Student: The target is a type 1 glutamine amidotransferase-like domain-containing protein from the Terrabacteria group.

Target sequence: MERLLLVSMFQNATGLLKEIEPDLKGKSVAYIPTASRVERLGFLARMTRWVLHGMGLRVNAVDVSTASRETARRALADCDLVFVAGGNTFYLLQELRKSGADALLAEAVRAGKLYVGESAGAIVAAPDIAYSRAMDHPGQAPDLHDFTGLGLVDFYPVPHERNPELGPSADQIMREYGGTLDVRPFDDKQAIYVEDGVANILSA

Starting nanobody: EVQLVESGGGLVQAGGSLRLFCAASGFTVSFANVAWLRQAPGKRREWVALILRDGLTRYADSVKDRFTISRDNAKNTVSLQMNSLKPEDTAIYFCARIWSPVSVLWGQGTQVTVSS

The predicted pose of the binder on its target:
Amino acid sequence: MERLLLVSMFQNATGLLKEIEPDLKGKSVAYIPTASRVERLGFLARMTRWVLHGMGLRVNAVDVSTASRETARRALADCDLVFVAGGNTFYLLQELRKSGADALLAEAVRAGKLYVGESAGAIVAAPDIAYSRAMDHPGQAPDLHDFTGLGLVDFYPVPHERNPELGPSADQIMREYGGTLDVRPFDDKQAIYVEDGVANILSA
Amino acid sequence: EVQLVESGGGLVQAGGSLRLFCAASGFTVSFANVAWLRQAPGKRREWVALILRDGLTRYADSVKDRFTISRDNAKNTVSLQMNSLKPEDTAIYFCARIWSPVSVLWGQGTQVTVSS
Repeated sequence: MERLLLVSMFQNATGLLKEIEPDLKGKSVAYIPTASRVERLGFLARMTRWVLHGMGLRVNAVDVSTASRETARRALADCDLVFVAGGNTFYLLQELRKSGADALLAEAVRAGKLYVGESAGAIVAAPDIAYSRAMDHPGQAPDLHDFTGLGLVDFYPVPHERNPELGPSADQIMREYGGTLDVRPFDDKQAIYVEDGVANILSA
Repeated sequence: EVQLVESGGGLVQAGGSLRLFCAASGFTVSFANVAWLRQAPGKRREWVALILRDGLTRYADSVKDRFTISRDNAKNTVSLQMNSLKPEDTAIYFCARIWSPVSVLWGQGTQVTVSS
């Protein structure tokens, strides 16, 4: 049973995670902060870990840009759910591929582990991430030449709809790609919940 | 000029109270999540309290039931009421505006010293 929860801003959508996973206490989350490392966002990664811990989760942080493949494999095999944090989507994809964690994430989702993707973590689940250039700079990922995404969903998530800073970028993506791709916008209090290939918008 | 300015720090005896203020200029404070953090000497900056755009609040376990974060939209401020202070609460306290997973604005910090 494959399940994904794609959020824009996890701080504003924690209730949606509780809605689909009511018994979080004592469960473990593999927390992947990698997207945040190139944008001076380490503070936000610690804040998200604090929020997850406050919900009763045991948090195991795995930065795939520095961890060995074996460390990432064990973390993803041993967790109850996976959280892929926001930041730069292109850097995230680059480091997922370099480490082989892209395949490990796909395996975890197929095994029924809940995938929670915030911002960049939502976008990277798409079939291709090139559409997201209005939100993130590919220059942060100089070794990335193939923008094929993880392909965990068959649509193109557009987070941060109506956000004061990123909303204009979300609007630009909708204008540029809305006629050719299945782009699906959602705001900071919404999530796209996917269960066995069926996607629904949840609102906090 | 977009900024956050903390105030209200000082020296207080254990068991006492202080109220910190975070004044926002150049943006409307209710459009953002706002956090208080603190950094004791030689330690990593840690989360203390969070107030979301919709007014929901969260607290670190170490300060729960002693500290209260609140927002005054008319004054465009966020405050932190700190009761039953302990020497281990001694730190520089910072406020932070969080608009997105990639956008954080920091204040300069205000010192709180709790003497035994």

All structures and binding effects here are computed predictions, not measurements.

Numbering each chain sequentially, what does the binder swap Arg58→Gln do?

Tutor: Predicted binding is about the same. In CDR2, arginine hydrogen-bonds to and rests against target Thr14, whereas glutamine leans on target Trp50. One contact may offset the other, and the starting nanobody remains the parent sequence.

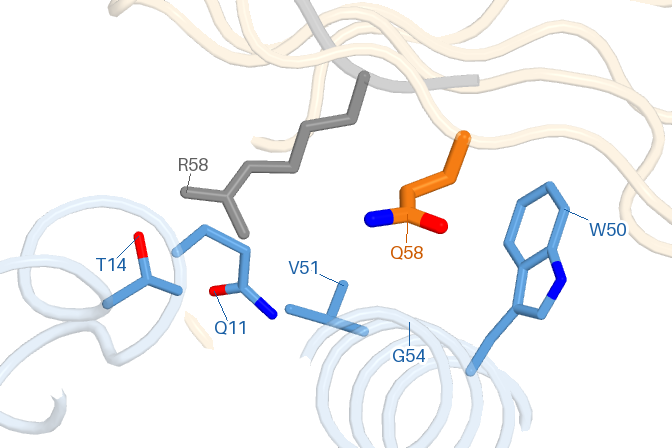
Arg58→Gln near target Thr14 and Trp50, with the old side chain gray, the new one orange and target residues blue. The close-ups each come from a single predicted structure, whose polar contacts are dashed; the text follows the consensus of the predictions, so the two can differ.

Student: What about Asn33→Leu, Arg53→Leu and Ser103→Tyr together?

Tutor: They give weaker predicted binding, with no reliable pose. In the parent sequence, Asn33 hydrogen-bonds to target Gln11 and Asn12, Arg53 forms a salt bridge with target Asp188, and Ser103 hydrogen-bonds to target Glu165. Leucine side chains cannot make such polar links, which may contribute.

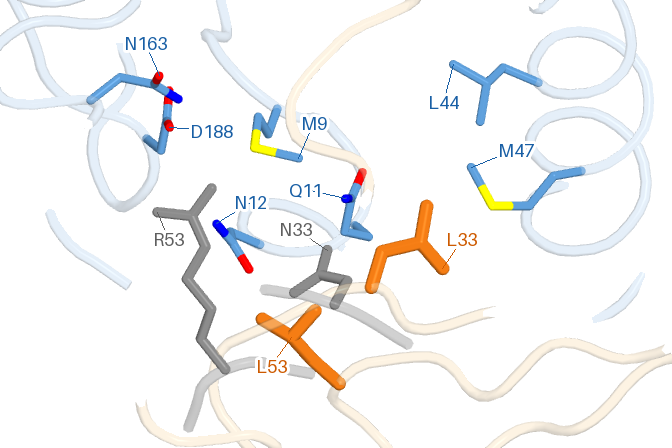
Asn33→Leu and Arg53→Leu near target Gln11, Asn12 and Asp188.

Student: And Trp99→Gln, in CDR3?

Tutor: Predicted binding weakens. Tryptophan lies against target Pro164 and Glu165, while its backbone hydrogen-bonds to target Asn163. Losing the broad ring may cost packing in this background, but glutamine's placement is uncertain.

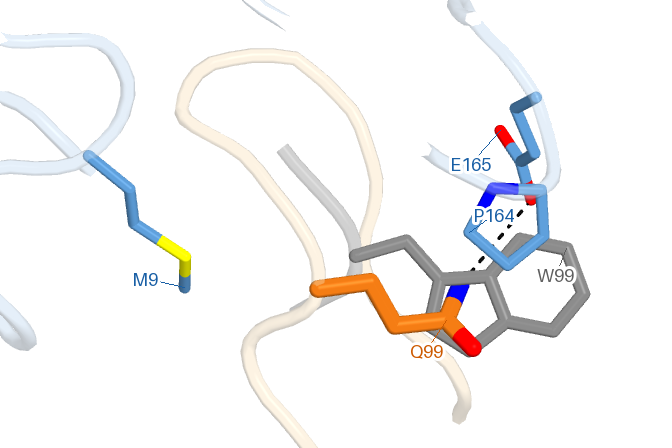
Trp99→Gln beside target Pro164 and Glu165.

Student: How does Asn33→Trp fare in CDR1?

Tutor: Binding is predicted to be weaker. No trustworthy pose emerges, but a bulky ring probably fits poorly where the small amide hydrogen-bonds to target Gln11 and Asn12.

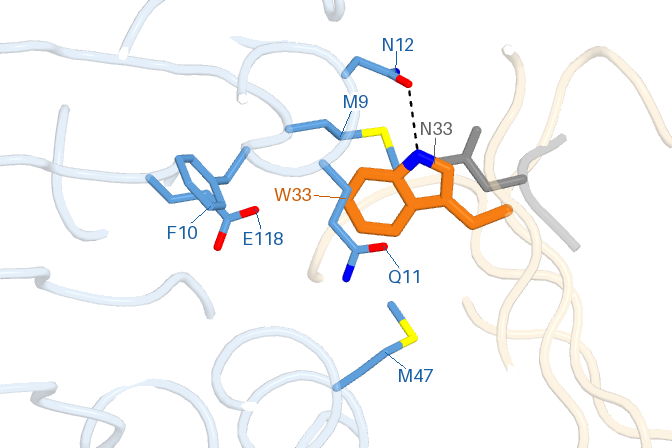
Asn33→Trp beside target Gln11 and Asn12.

Student: What happens with Phe31→Asp, Ile98→Trp and Trp99→Gln?

Tutor: Predicted binding is stronger, and this variant becomes the parent sequence. Phe31 only grazes target Pro164, whereas the negative Asp31 forms a salt bridge with target Lys189. Trp98 keeps isoleucine's contact with target Met47 and trades target Leu44 for Met9. Gln99 retains the backbone bond but loses the ring's packing. Since Gln99 alone is unfavorable, its partners probably compensate, though neither is isolated here.

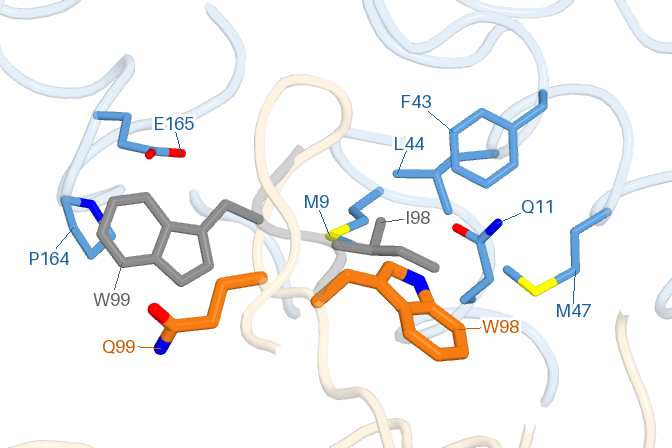
Ile98→Trp and Trp99→Gln near target Met9, Met47 and Glu165.

Student: What of Asn33→Leu, Arg53→Gln, Asp54→His and Val102→Ser?

Tutor: This variant has weaker predicted binding and an uncertain pose. In the parent sequence, Asn33 and Arg53 hydrogen-bond to target Asn12, Asp54 bonds to target Thr14, and Val102 rests on target Glu165 and Leu166. Both polar pairing and nonpolar packing may suffer.

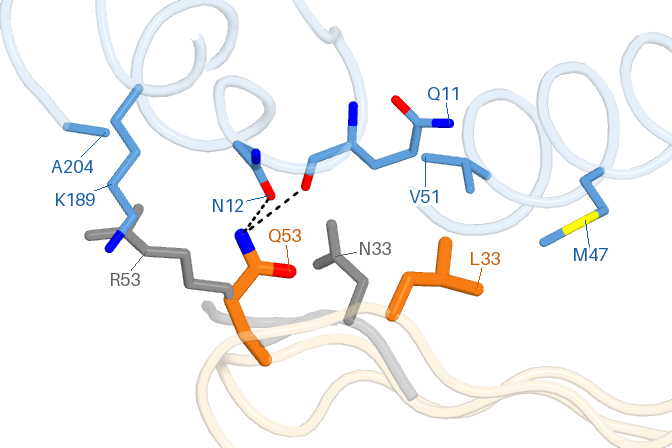
Arg53→Gln and Asn33→Leu near target Asn12 and Lys189.

Student: And Arg53→Tyr, Val102→Met and Ser103→Gly?

Tutor: Predicted binding comes out weaker. Tyr53 preserves the bond to target Asn12's backbone and exchanges contact with target Lys189 for Gln11 and Ala204. In CDR3, however, Met102 only brushes target Leu41 and Leu166, and Gly103 lacks the hydroxyl that bonds to target Glu165. That loop's looser hold is a plausible cause.

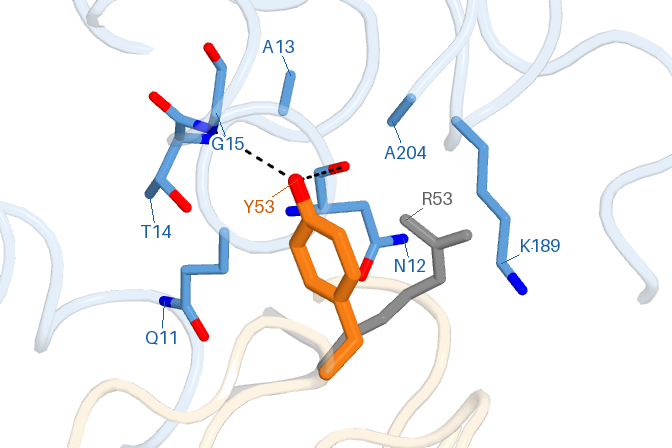
Arg53→Tyr near target Gln11, Asn12 and Ala204.

Student: How about Leu50→Ile, Ser100→His and Val102→Asn?

Tutor: Predicted binding is far weaker, and the variant cannot be placed confidently. The parent sequence sets Leu50 against target Met47 and Trp50, bonds Ser100 to target Glu165, and lays Val102 on target Glu165 and Leu166. Altered branching, added bulk and added polarity, respectively, could disturb these fits.

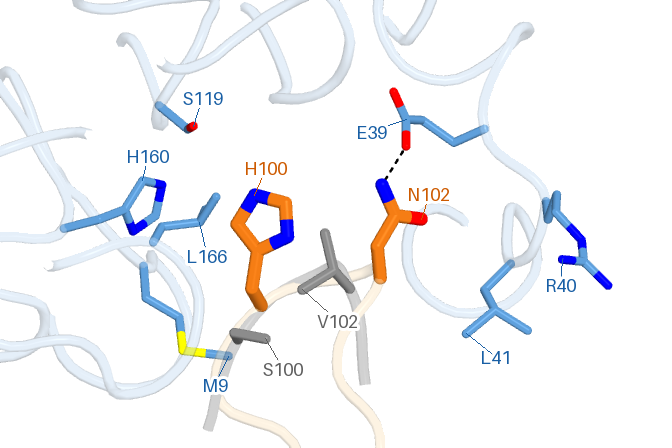
Ser100→His and Val102→Asn near target Leu41, His160 and Leu166.

Student: What follows from Leu50→Tyr, Arg58→Thr, Ser100→Leu and Pro101→Asn?

Tutor: Much weaker predicted binding, without a dependable pose. Besides the contacts of Leu50 and Ser100, this risks Arg58's hydrogen bonds to target His53 and the target Trp50 backbone, and Pro101's fit against target His160 and Leu166. Proline's rigidity may also help shape CDR3.

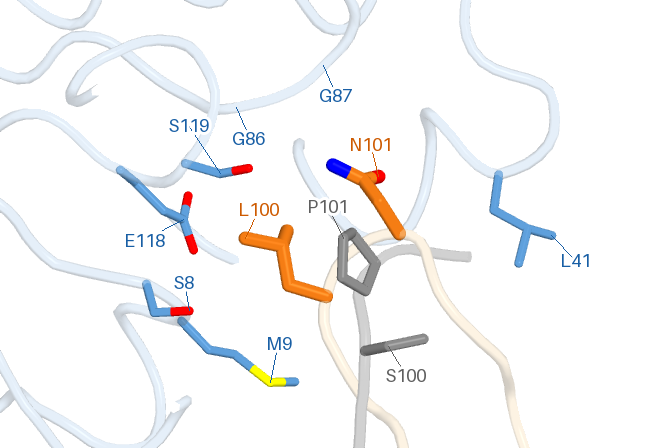
Ser100→Leu and Pro101→Asn, overlaid on the parent sequence's pose, near target Met9, Leu41 and Ser119.

Student: What does Tyr59→Trp do alone?

Tutor: It makes predicted binding stronger and joins the parent sequence. Its own contacts don't explain why: this CDR2 tyrosine skims target Trp50, and tryptophan has no consistent target contact. The effect may be indirect. Binder Trp98 shifts from target Met9 to a hydrogen bond with target Gln11, and binder Val104 reaches target Leu41, although Asp31's salt bridge disappears.

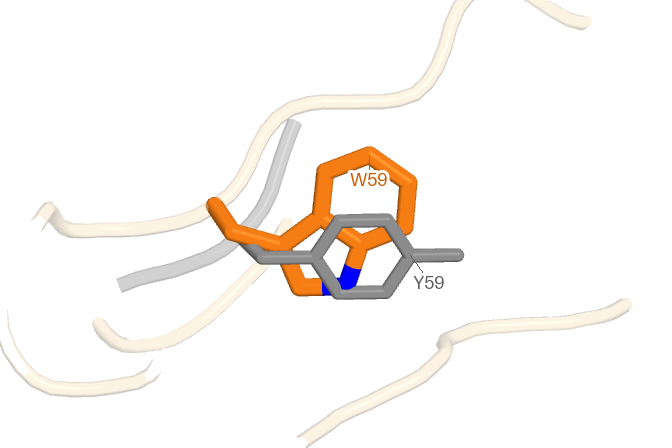
Tyr59→Trp, with no target residue near enough to draw.

Student: And Leu56→Phe, Arg58→Val, Trp98→Ser and Pro101→Val?

Tutor: Predicted binding is essentially unchanged, so the parent sequence stays. Phe56 reaches target Lys18, Gly54 and Met55, while Val58 gives up arginine's hydrogen bonds and takes over Leu56's contact with target Val51. Little Ser98 scarcely reaches the surface tryptophan covers, and Val101 keeps target His160 while trading Leu166 for Met9. New CDR2 packing may balance the losses.

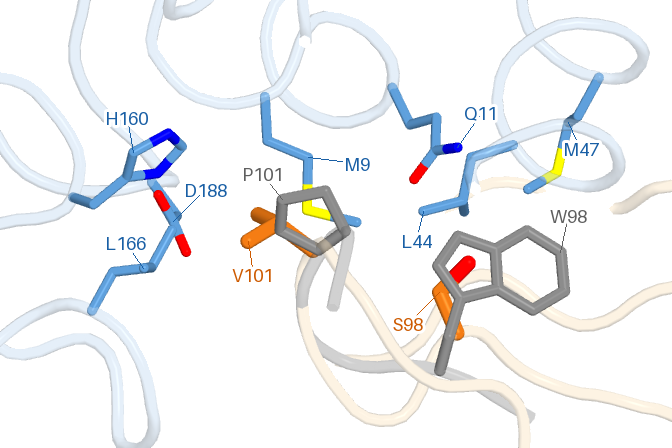
Pro101→Val and Trp98→Ser near target Met9, Met47 and His160.

Student: What about Asn33→Pro, Leu52→Pro, Arg58→Glu and Trp98→Phe?

Tutor: These leave predicted binding far weaker and the pose unresolved. They replace side chains that hydrogen-bond to target Asn12, Trp50, His53 and Gln11, along with Leu52, which sits against target Gln11 and Val51. Two prolines could also distort the binder's backbone.

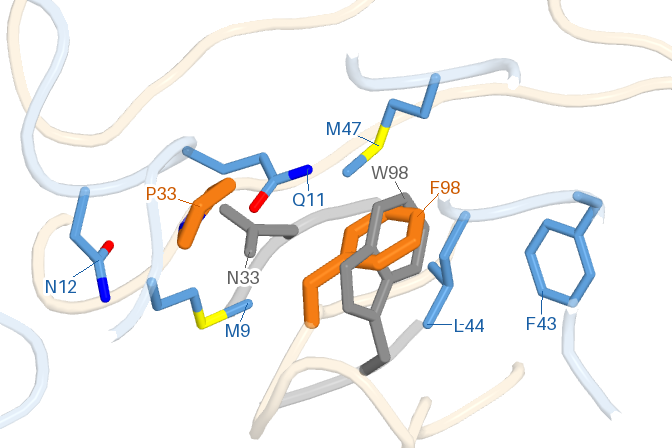
Trp98→Phe and Asn33→Pro near target Gln11, Asn12 and Met47.

Student: How do Asn33→Ser, Leu52→Phe, Pro101→Tyr and Ser103→Gln fare?

Tutor: Predicted binding is much weaker, again with no reliable structure. Serine may be too short to reach target Asn12, while the three larger side chains may crowd target Gln11, His160 and Glu165, which their predecessors touch. No single swap can be blamed.

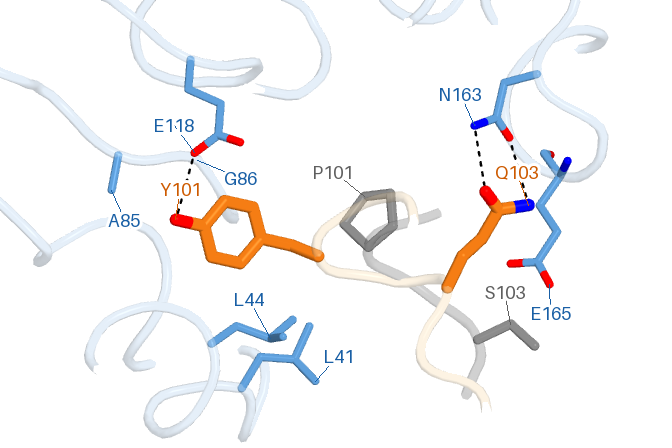
Pro101→Tyr and Ser103→Gln near target Leu41, Glu118 and Glu165.

Student: What does Trp98→Ile do by itself?

Tutor: It weakens predicted binding. Isoleucine still meets target Leu44 and Met47 and adds Met9, but cannot reproduce tryptophan's hydrogen bond to target Gln11. Binder Gln99 also loses its backbone bond to target Asn163. In this background, a large ring with a hydrogen-bond donor seems to suit the partly polar patch.

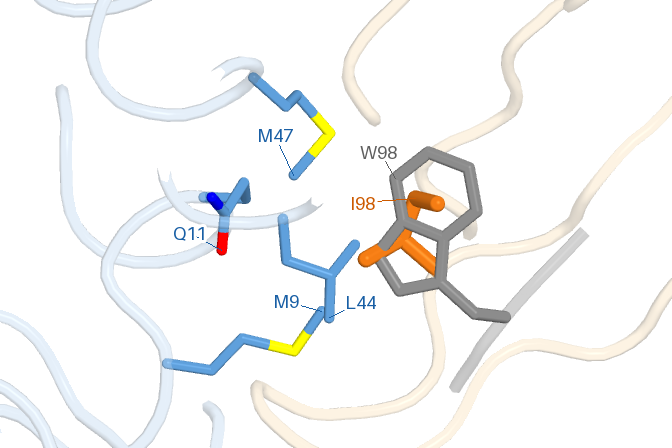
Trp98→Ile among target Met9, Gln11, Leu44 and Met47.

Student: And Trp98→Ile with Ser30→Arg and Gln99→Lys?

Tutor: Predicted binding is far weaker. Neither residue at binder position 30 steadily touches the target, and Ile98 again lacks the bond to target Gln11. Lys99 replaces the backbone bond with a salt bridge to target Glu165, but binder Ser100 loses its bond to that same glutamate. The two may compete, so a new charge pair need not be a net gain.

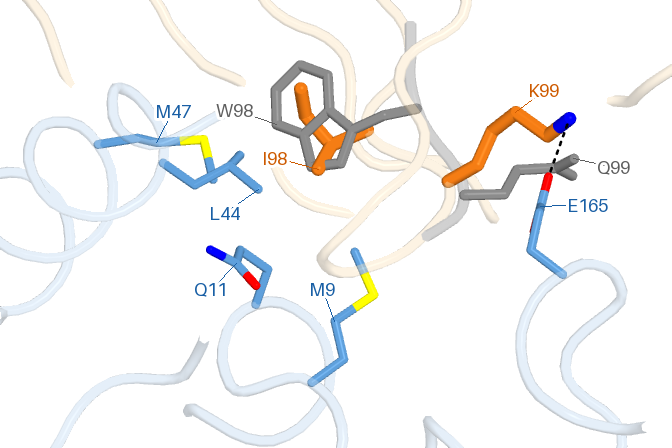
Trp98→Ile and Gln99→Lys near target Gln11, Met47 and Glu165.

Student: What about Arg58→Val, Trp59→Tyr, Trp98→Ile and Val102→Ile?

Tutor: Predicted binding is stronger, and all four carry forward. Val58 loses arginine's hydrogen bonds but stays against target Trp50 and Gly54, while Tyr59 gains a backbone bond to that tryptophan. The larger Ile102 touches target Glu165 as well as Leu166, and binder Asp31 regains its salt bridge. Ile98 keeps target Leu44 and Met47 but loses Gln11. Because that swap is unfavorable alone, the others probably compensate or change its setting.

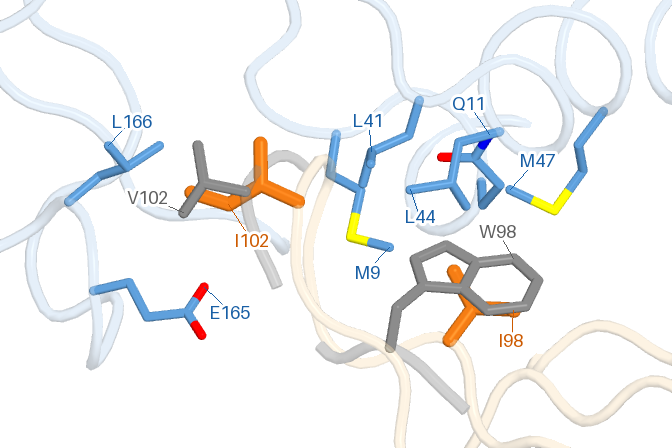
Trp98→Ile and Val102→Ile near target Leu44, Met47, Glu165 and Leu166.

Student: Which design is best overall?

Tutor: That last variant, whose predicted binding is far stronger than the starting nanobody's, with a moderately confident interface. Its net swaps are Phe31→Asp, Arg58→Val, Trp99→Gln and Val102→Ile.

Its sequence: EVQLVESGGGLVQAGGSLRLFCAASGFTVSDANVAWLRQAPGKRREWVALILRDGLTVYADSVKDRFTISRDNAKNTVSLQMNSLKPEDTAIYFCARIQSPISVLWGQGTQVTVSS

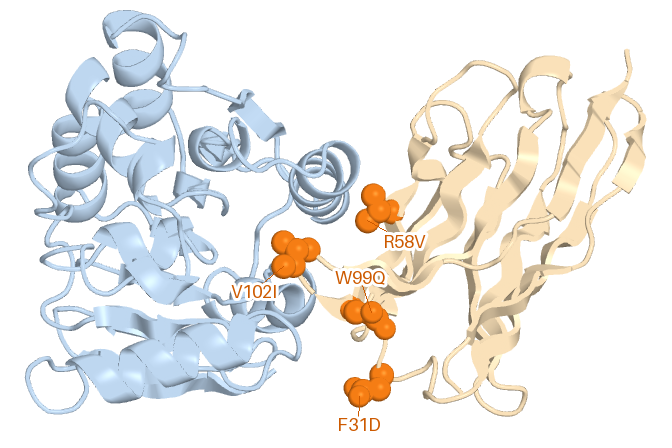
The whole final complex, with the target pale blue, the binder pale orange and side chains that differ from the start as orange spheres.

Student: So what does this target want from a binder?

Tutor: The predictions favor nonpolar cover for the target's helical Phe43, Leu44, Met47 and Trp50, supplied by binder Trp47, Leu50, Val58, Ile98, Val104 and Trp106. Position 98 can take tryptophan or isoleucine, depending on the other swaps. In CDR3, they favor Pro101 against target Met9 and His160, and a branched nonpolar residue at 102 against target Leu166.

Around that packing, they favor compact polar side chains: Asp31 for target Lys189, Asn33 for target Asn12, Asp54 for target Thr14, and Ser100 and Ser103 for target Glu165.

They argue against replacing binder Asn33, Leu50, Leu52, Ser100 or Ser103, or making position 102 polar. Every such variant has weaker predicted binding, though among those swaps only Asn33→Trp is tested alone.